# A nanobody against the helical face of Nitrospira P-II

The starting design is a nanobody that sits across two helices of nitrogen regulatory protein P-II from Nitrospira. Every structure and binding effect described here is a computational prediction, with no measurement behind it.

Target sequence: MKTLIIVARDSMISDLEELLQSNGVKAYTIMSNVMGKGVTGRVFGTFLNPDTNAIIFAVLPPDQADKAVSALQTLHATRKASSCDTPIPLKVFSFPCEEHV

Starting binder sequence: QVQLVESGGGLVQAGGSLRLSCAASRRGVFIYAVAWFRQAPGKEREFVAKIIGLFNELTYGDSVKGRFTISRDKGKNTVYLQMDSLKPEDTAVYYCAAGTGFTDSSSAEAFDYWGQGTQVTVSS

In silico complex, binder last:
Amino acid sequence: MKTLIIVARDSMISDLEELLQSNGVKAYTIMSNVMGKGVTGRVFGTFLNPDTNAIIFAVLPPDQADKAVSALQTLHATRKASSCDTPIPLKVFSFPCEEHV
Amino acid sequence: QVQLVESGGGLVQAGGSLRLSCAASRRGVFIYAVAWFRQAPGKEREFVAKIIGLFNELTYGDSVKGRFTISRDKGKNTVYLQMDSLKPEDTAVYYCAAGTGFTDSSSAEAFDYWGQGTQVTVSS
């Protein structure tokens, strides 16, 4: 098994769900309305800056996790090539895990 | 499978405004980008505007910059084209198109699904 963790903005959740489902990922957990701190500052979700962070995580068979990661890597690479100096608000992590229950 | 349905076309006088809508229905397909194209009689299909939904990134054709605005309603799976300061040269059939490839291209070949089109006619 692998654990997949996606760190993104709340505004990206619905699009990321569609991306995951189209790649065969049908079970995942969303933590919305979370605050984070990056190298450029904190994100709190205010009237002027209403967007907050979100965390999506799933436990998947390795082949399914690798497929989802490949799609997200391609997406990130496309945006990196076309963006100026603005950081892309998308981080993807995976690591092997054991499901005990 | 993706189906796109345009609406909001019609006849308007020069200087007027129209808002086009593109309603998308889909199953098992991720739509990366939605675009508007237009085709006047006897001319090639022309790129009008594009939205990359995940990043809310907007791109406009040179002939419509400052006059047209593309937007999206995530809750309704609907993309809009607000057309202001319309000119007779804007007369065309307007097509909604959806792309599933992760690309920044605005050429028609980057888009896999197309609507039936809606007529916009701008009179003098």

Numbering runs sequentially along each chain, without an antibody scheme. One target helix presents M12, L16 and L19 beside the acidic D15 and E18. The other presents A71, T74, L75, T78 and the basic R79. Binder residues F30 and Y32 in CDR1, L54 and F55 in CDR2, and F102 in CDR3 lie against this surface. Around them, binder R26 pairs with target E18, framework R72 and K74 with target D15, and binder E57 and D104 with target R79. This design is the first running best.

## The CDR loops across the helices

The first replacement, F102Y, adds a hydroxyl to a ring that rests on target L19, A71, T74 and L75. Against the target, this form is predicted to perform far worse than the running best and is dropped. No reliable pose emerges, but burying a hydroxyl among largely nonpolar neighbours may be costly.

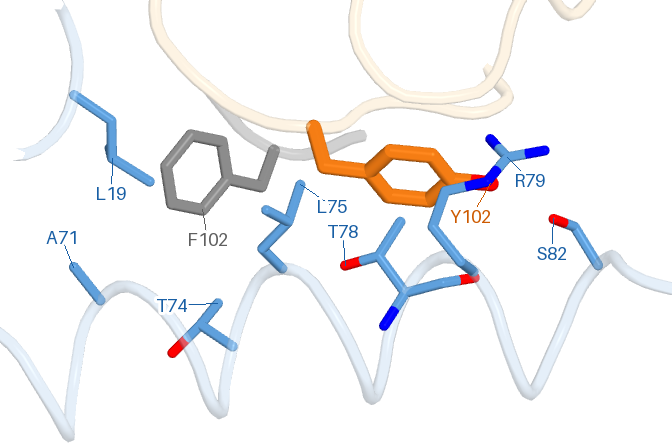
F102Y is laid onto the earlier design's pose near target L19, A71, T74 and L75, with the old side chain gray, the new one orange and target residues blue. These views use one predicted model apiece and draw its polar contacts as dashes; the text counts only contacts that most of the models share.

G28K places a long, charged side chain where CDR1 only grazes target S22. The binder carrying it roughly matches the running best in predicted binding, and G28 stays. The lysine also just grazes S22, apparently finding no useful partner.

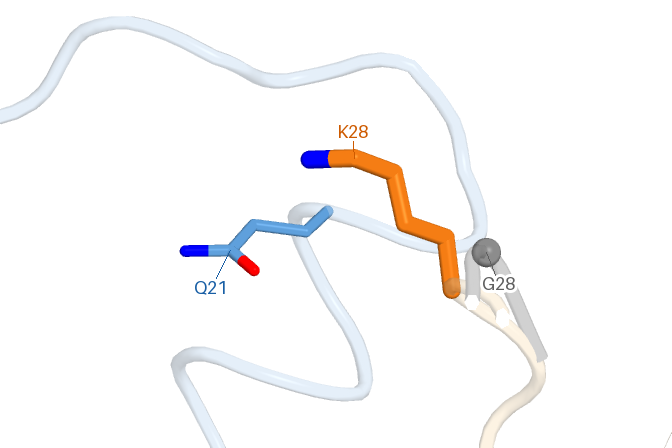
G28K is shown with target Q21.

F30Y alters the CDR1 ring lying across target D15, E18 and L19. It lowers predicted affinity and is not kept. The binding geometry is uncertain, so a poor fit for the extra hydroxyl is only a possibility.

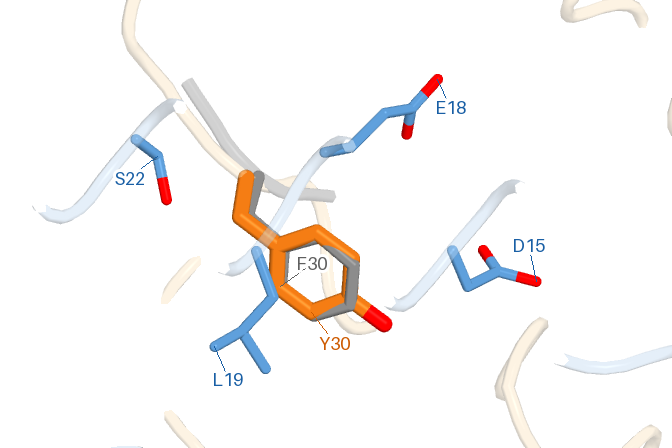
F30Y is shown with target D15, E18, L19 and S22.

F30K and L54K put positive charges at that same ring position and at the leucine touching target M12, D15, L16 and L75. This variant is expected to bind far worse and is discarded. It cannot be placed with confidence. Nearby acids probably cannot repay the loss of hydrophobic packing, though neither replacement can be blamed individually.

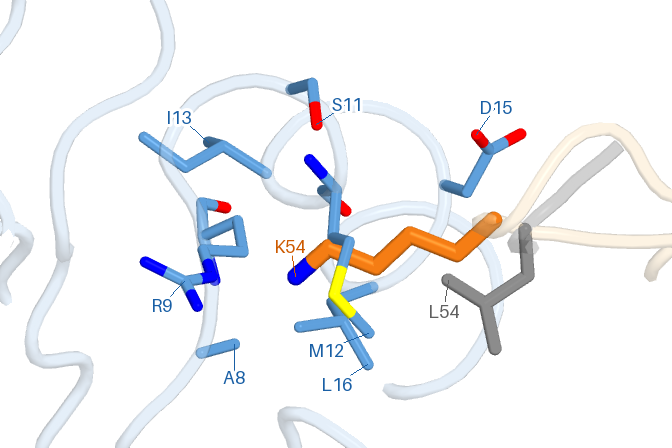
L54K is laid onto the earlier design's pose near target M12, D15 and L16.

G28K and G53I fill out two glycines that skim target S22 and D15, respectively. Computed binding is judged about equivalent, so the starting design remains the running best. K28 holds no steady contact and I53 scarcely reaches D15, while binder R27 takes over from R26 as the partner of target E18. The added bulk seems to contribute little.

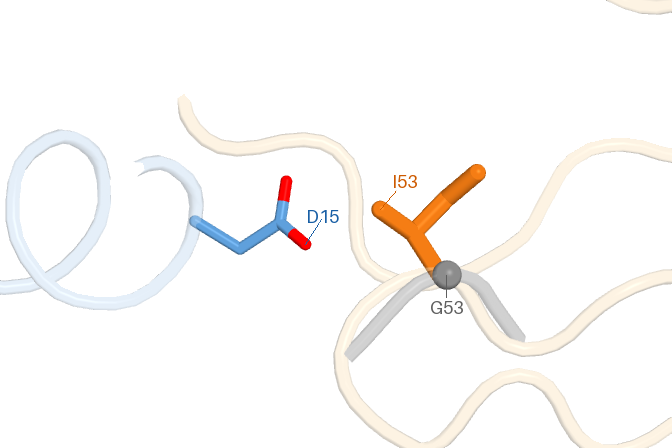
G53I is shown with target D15.

## The charged rim and its neighbours

E57D shortens the CDR2 acid that forms a salt bridge with target R79. Against the target, this form is predicted to perform better, and it becomes the running best. D57 keeps the bridge and also packs against the arginine. With one methylene fewer, aspartate may hold the charge in a snugger, less flexible arrangement.

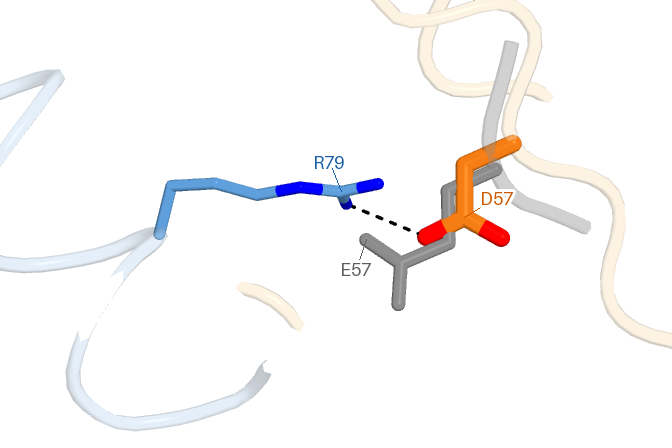
E57D is shown with target R79.

G53K and D104L change the glycine beside target D15 and a CDR3 aspartate that touches and hydrogen-bonds to target S82. The binder carrying both outperforms the running best in modelled binding, and both are carried forward. K53 leans on target D15 and forms salt bridges with D15 and E18, while L104 lies along target T78, A81 and S82. Target E18 also gains packing from binder R26 and a hydrogen bond from the binder's I31 backbone, although the K74 salt bridge and an F102 backbone bond to target T78 are lost. Charge pairing on one helix and nonpolar contact on the other could both help, and their shares cannot be separated.

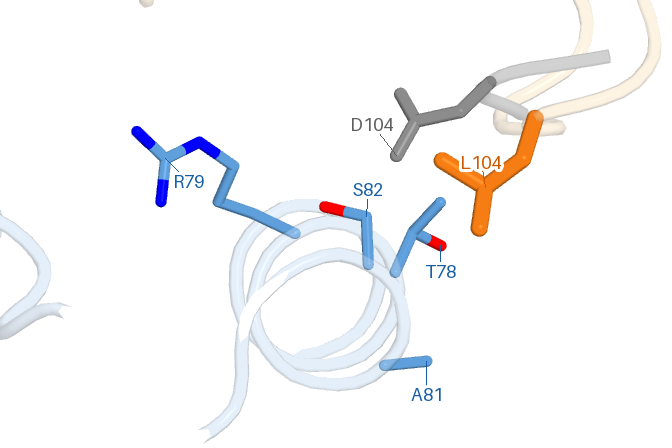
D104L is shown with target T78, R79, A81 and S82.

R26G removes the arginine that lies against target E18 and pairs with its charge. Predicted affinity is essentially unchanged, and R26 is retained. Glycine makes no lasting contact, but binder N77 now hydrogen-bonds to E18. With K53 also serving that acid, the arginine may be redundant.

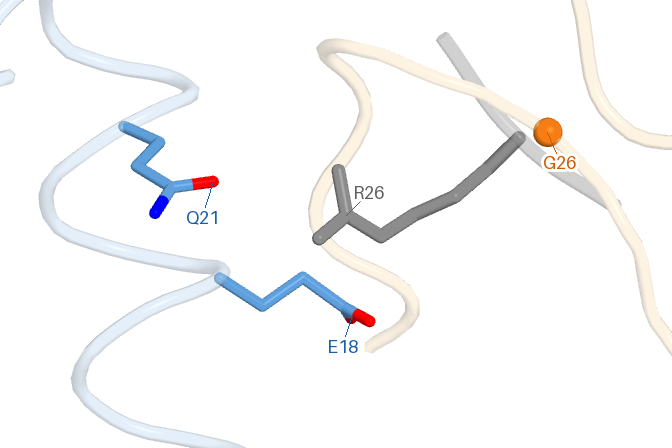
R26G is shown with target E18 and Q21.

K53I and L104D exchange the lysine bridging target D15 and E18 and the leucine on target T78, A81 and S82. The variant is expected to bind worse, so K53 and L104 stay. I53 hardly meets D15, and the I31 backbone bond disappears. D104 pairs with target R79 and hydrogen-bonds to S82, and the F102 backbone bond returns. These polar gains apparently fall short of what lysine and leucine supply together.

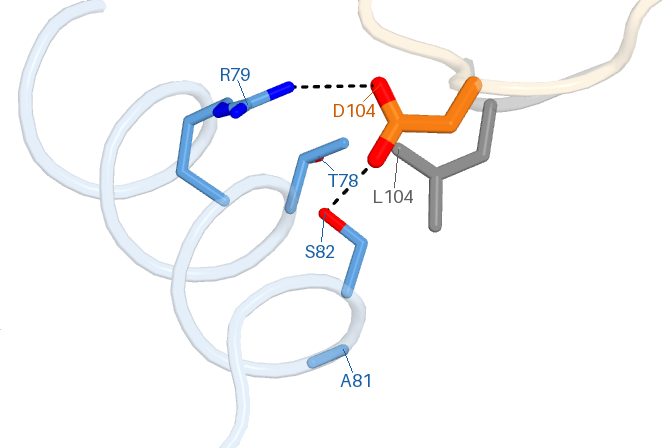
L104D is shown with target T78, R79, A81 and S82.

## CDR3 and CDR2 around target L75 and R79

T103Y enlarges a CDR3 residue in glancing contact with target T78. Compared with the running best, its computed binding is judged far worse, and it is rejected. Tyrosine touches T78 just as lightly, and binder K74 gains a hydrogen bond to the backbone of target S11. These contacts do not explain the loss.

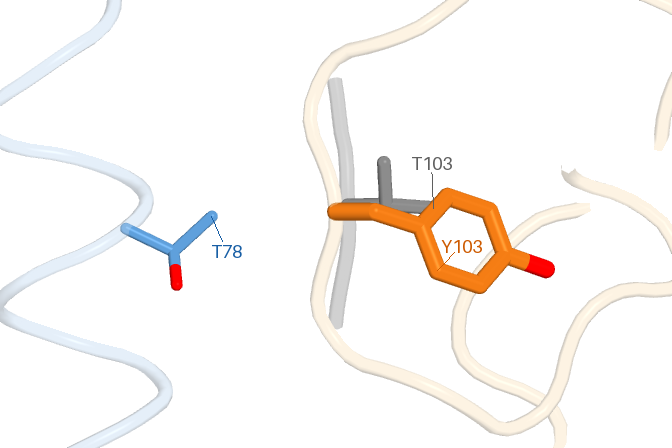
T103Y is shown with target T78.

L54I and F102N alter the leucine on target M12, D15, L16 and L75 and the ring on target A71, T74 and L75. This form is predicted to perform far worse than the running best, and the pair is dropped. I54 keeps the leucine's partners, whereas N102 only brushes target T74, A77 and T78. Binder Y32 picks up contacts with target A71 and T74, but the I31 backbone bond and K53's packing are lost. The missing ring is a plausible cause, though this variant alone cannot establish that.

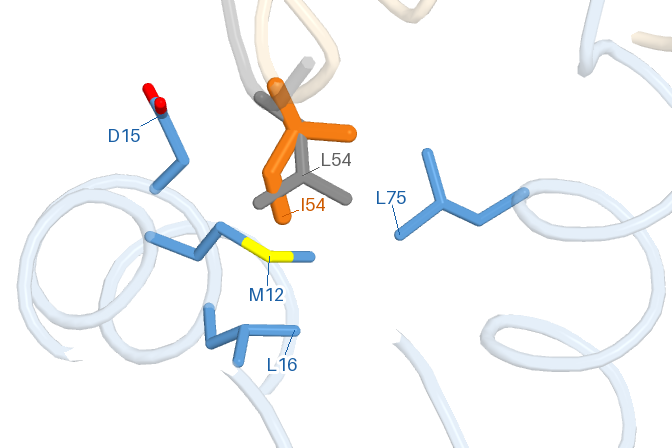
L54I is shown with target M12, D15, L16 and L75.

D57G strips away the acid paired with target R79. The resulting binder falls far below the running best in predicted binding, so D57 stays. Glycine barely reaches the arginine. New backbone hydrogen bonds from binder L54 and F102, and contact between F55 and target P89, evidently do not compensate. The lost salt bridge probably matters, and glycine may also loosen the loop.

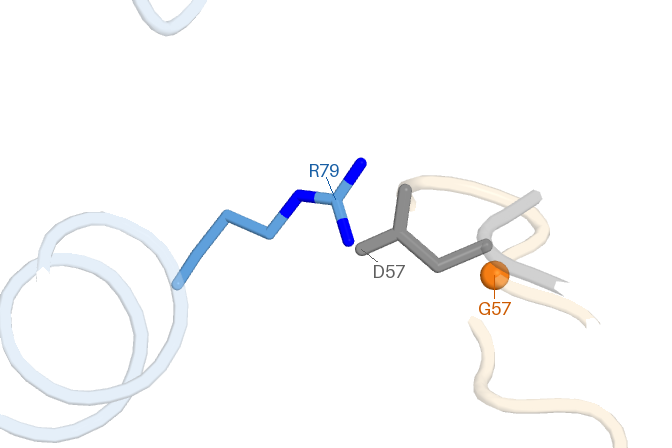
D57G is shown with target R79.

F55I substitutes a branched aliphatic side chain for the ring nestled among target M12, L75, R79 and I88. It sharply lowers predicted affinity and is not adopted. No dependable pose is available, but isoleucine may lack the reach and flat surface needed to span these residues.

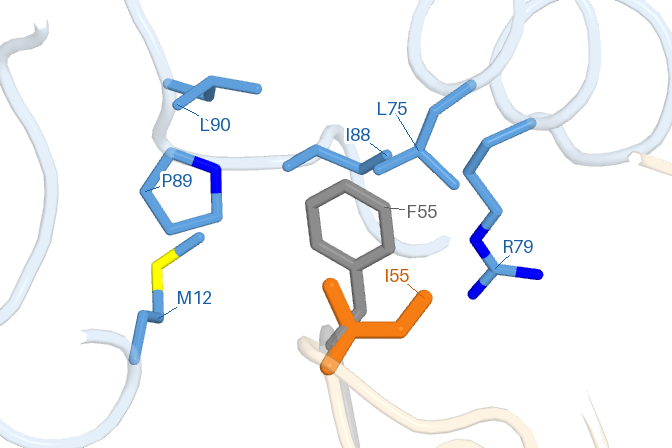
F55I is shown with target M12, L75, R79 and I88.

## The central patch and the flank of CDR1

R26Y and F30L change the arginine paired with target E18 and the ring over target D15, E18 and L19. The variant is expected to bind far worse and is set aside. Its placement is unresolved. Since position 26 tolerates glycine, suspicion falls on F30L, although a bulky tyrosine could cause trouble of its own.

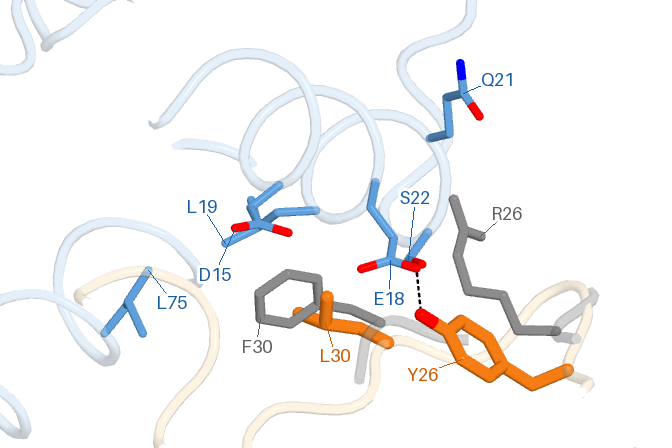
F30L and R26Y are shown with target D15, E18, L19, Q21 and S22.

L54I now comes alone, at the leucine contacting target M12, D15, L16 and L75. Its computed binding is judged better, making it the running best. Isoleucine touches the same residues, while binder K53 stops packing against D15. The contacts offer no clear explanation, though branching nearer the backbone may fit this surface better. The earlier L54I and F102N variant differs from this one only at 102, which ties its large loss to F102N.

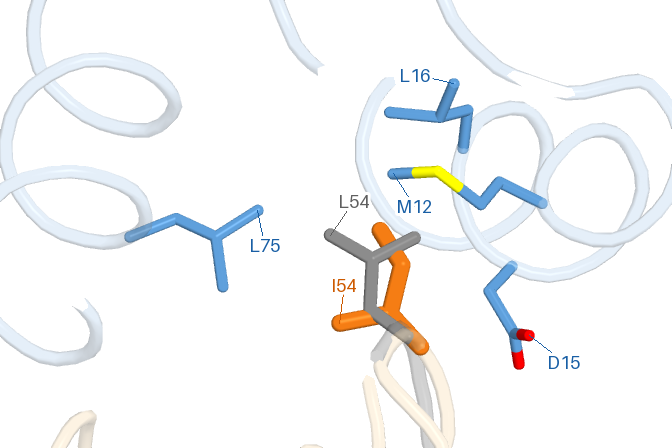
L54I is shown among target M12, D15, L16 and L75.

V29I and F30L enlarge a valine that skims target E18 and S22 and shrink its neighbour on target D15, E18 and L19. Against the target, this form is predicted to perform far worse, leaving the running best unchanged. No convincing pose is found. Loss of the F30 ring is again a likely factor, but V29I may contribute.

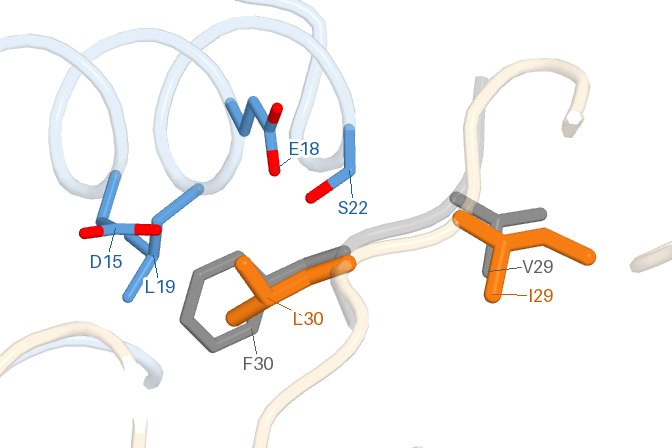
F30L and V29I are shown with target D15, E18, L19 and S22.

F30L and L104V trim both that ring and the leucine now resting on target T78 and S82. The binder carrying them greatly underperforms the running best in modelled binding and is discarded. L30 still meets target D15, E18 and L19, but V104 reaches only S82. Binder K53 loses its bridge to E18, while R72 gains a hydrogen bond to target S14 and F102 settles against target T78. Either smaller side chain may cover the surface less fully, even where its partners stay the same.

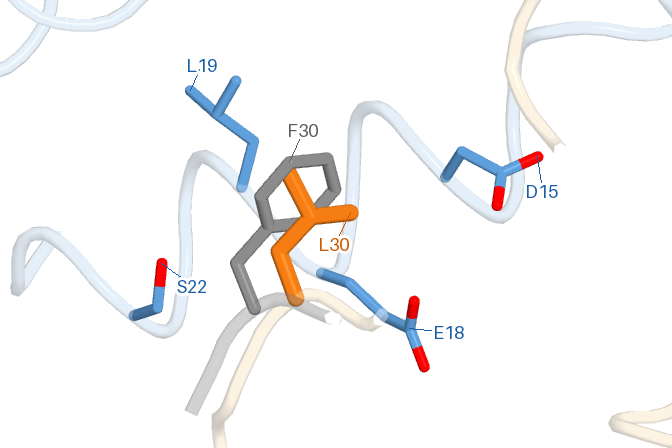
F30L is shown with target D15, E18, L19 and S22.

D57T and F102V remove the charge facing target R79 and the ring on target A71, T74 and L75. Together they lower predicted affinity steeply, and neither is kept. The bound arrangement is uncertain and the effects are inseparable, but the result agrees with earlier losses at both positions.

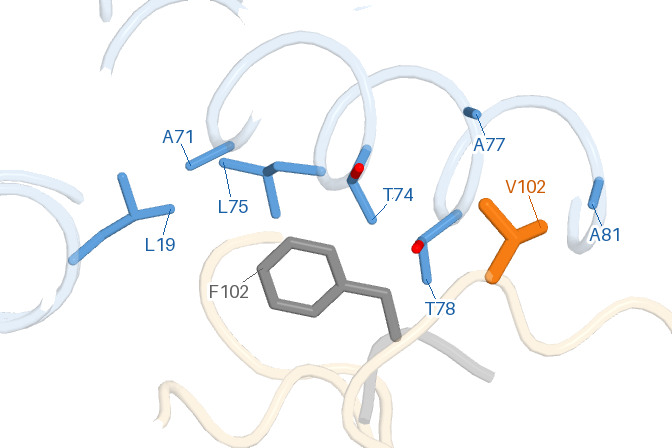
F102V is shown with target L19, A71, T74, L75 and T78.

G28L adds a hydrophobic side chain where glycine just meets target S22. The variant is expected to bind about equally well, and G28 remains. Leucine only brushes target Q21 and S22, and binder R26 loses its packing against target E18. Like lysine before it, leucine seems too peripheral here to matter.

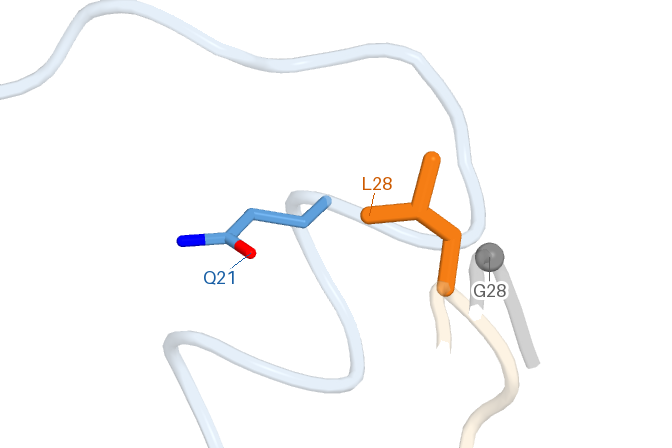
G28L is shown with target Q21.

## The interface as a whole

The best design overall carries G53K, L54I, E57D and D104L. It is predicted to bind far better than the start, with moderate confidence in its modelled interface.

Final binder sequence: QVQLVESGGGLVQAGGSLRLSCAASRRGVFIYAVAWFRQAPGKEREFVAKIIKIFNDLTYGDSVKGRFTISRDKGKNTVYLQMDSLKPEDTAVYYCAAGTGFTLSSSAEAFDYWGQGTQVTVSS

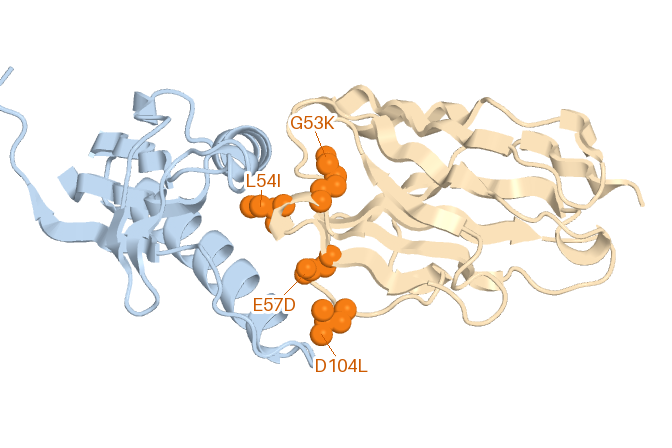
The final complex is shown with the target pale blue, the binder pale orange and the side chains that differ from the start as orange spheres.

For this target, the predictions favor a hydrophobic centre with phenylalanine at binder positions 30, 55 and 102 and isoleucine at 54, alongside the unvaried Y32. At the rim they favor aspartate at 57 against target R79, and the combination of lysine at 53 near target D15 and E18 with leucine at 104 against target T78 and S82. Binder positions 26 and 28 appear less demanding, since glycine at 26 and lysine or leucine at 28 change little.

The predictions argue against adding hydroxyls to the binder's rings at 30 and 102, putting lysines at 30 and 54 together, removing the acid at 57, or placing tyrosine at 103. They also disfavor smaller side chains in place of the central phenylalanines, although at position 30 that evidence comes only from paired replacements.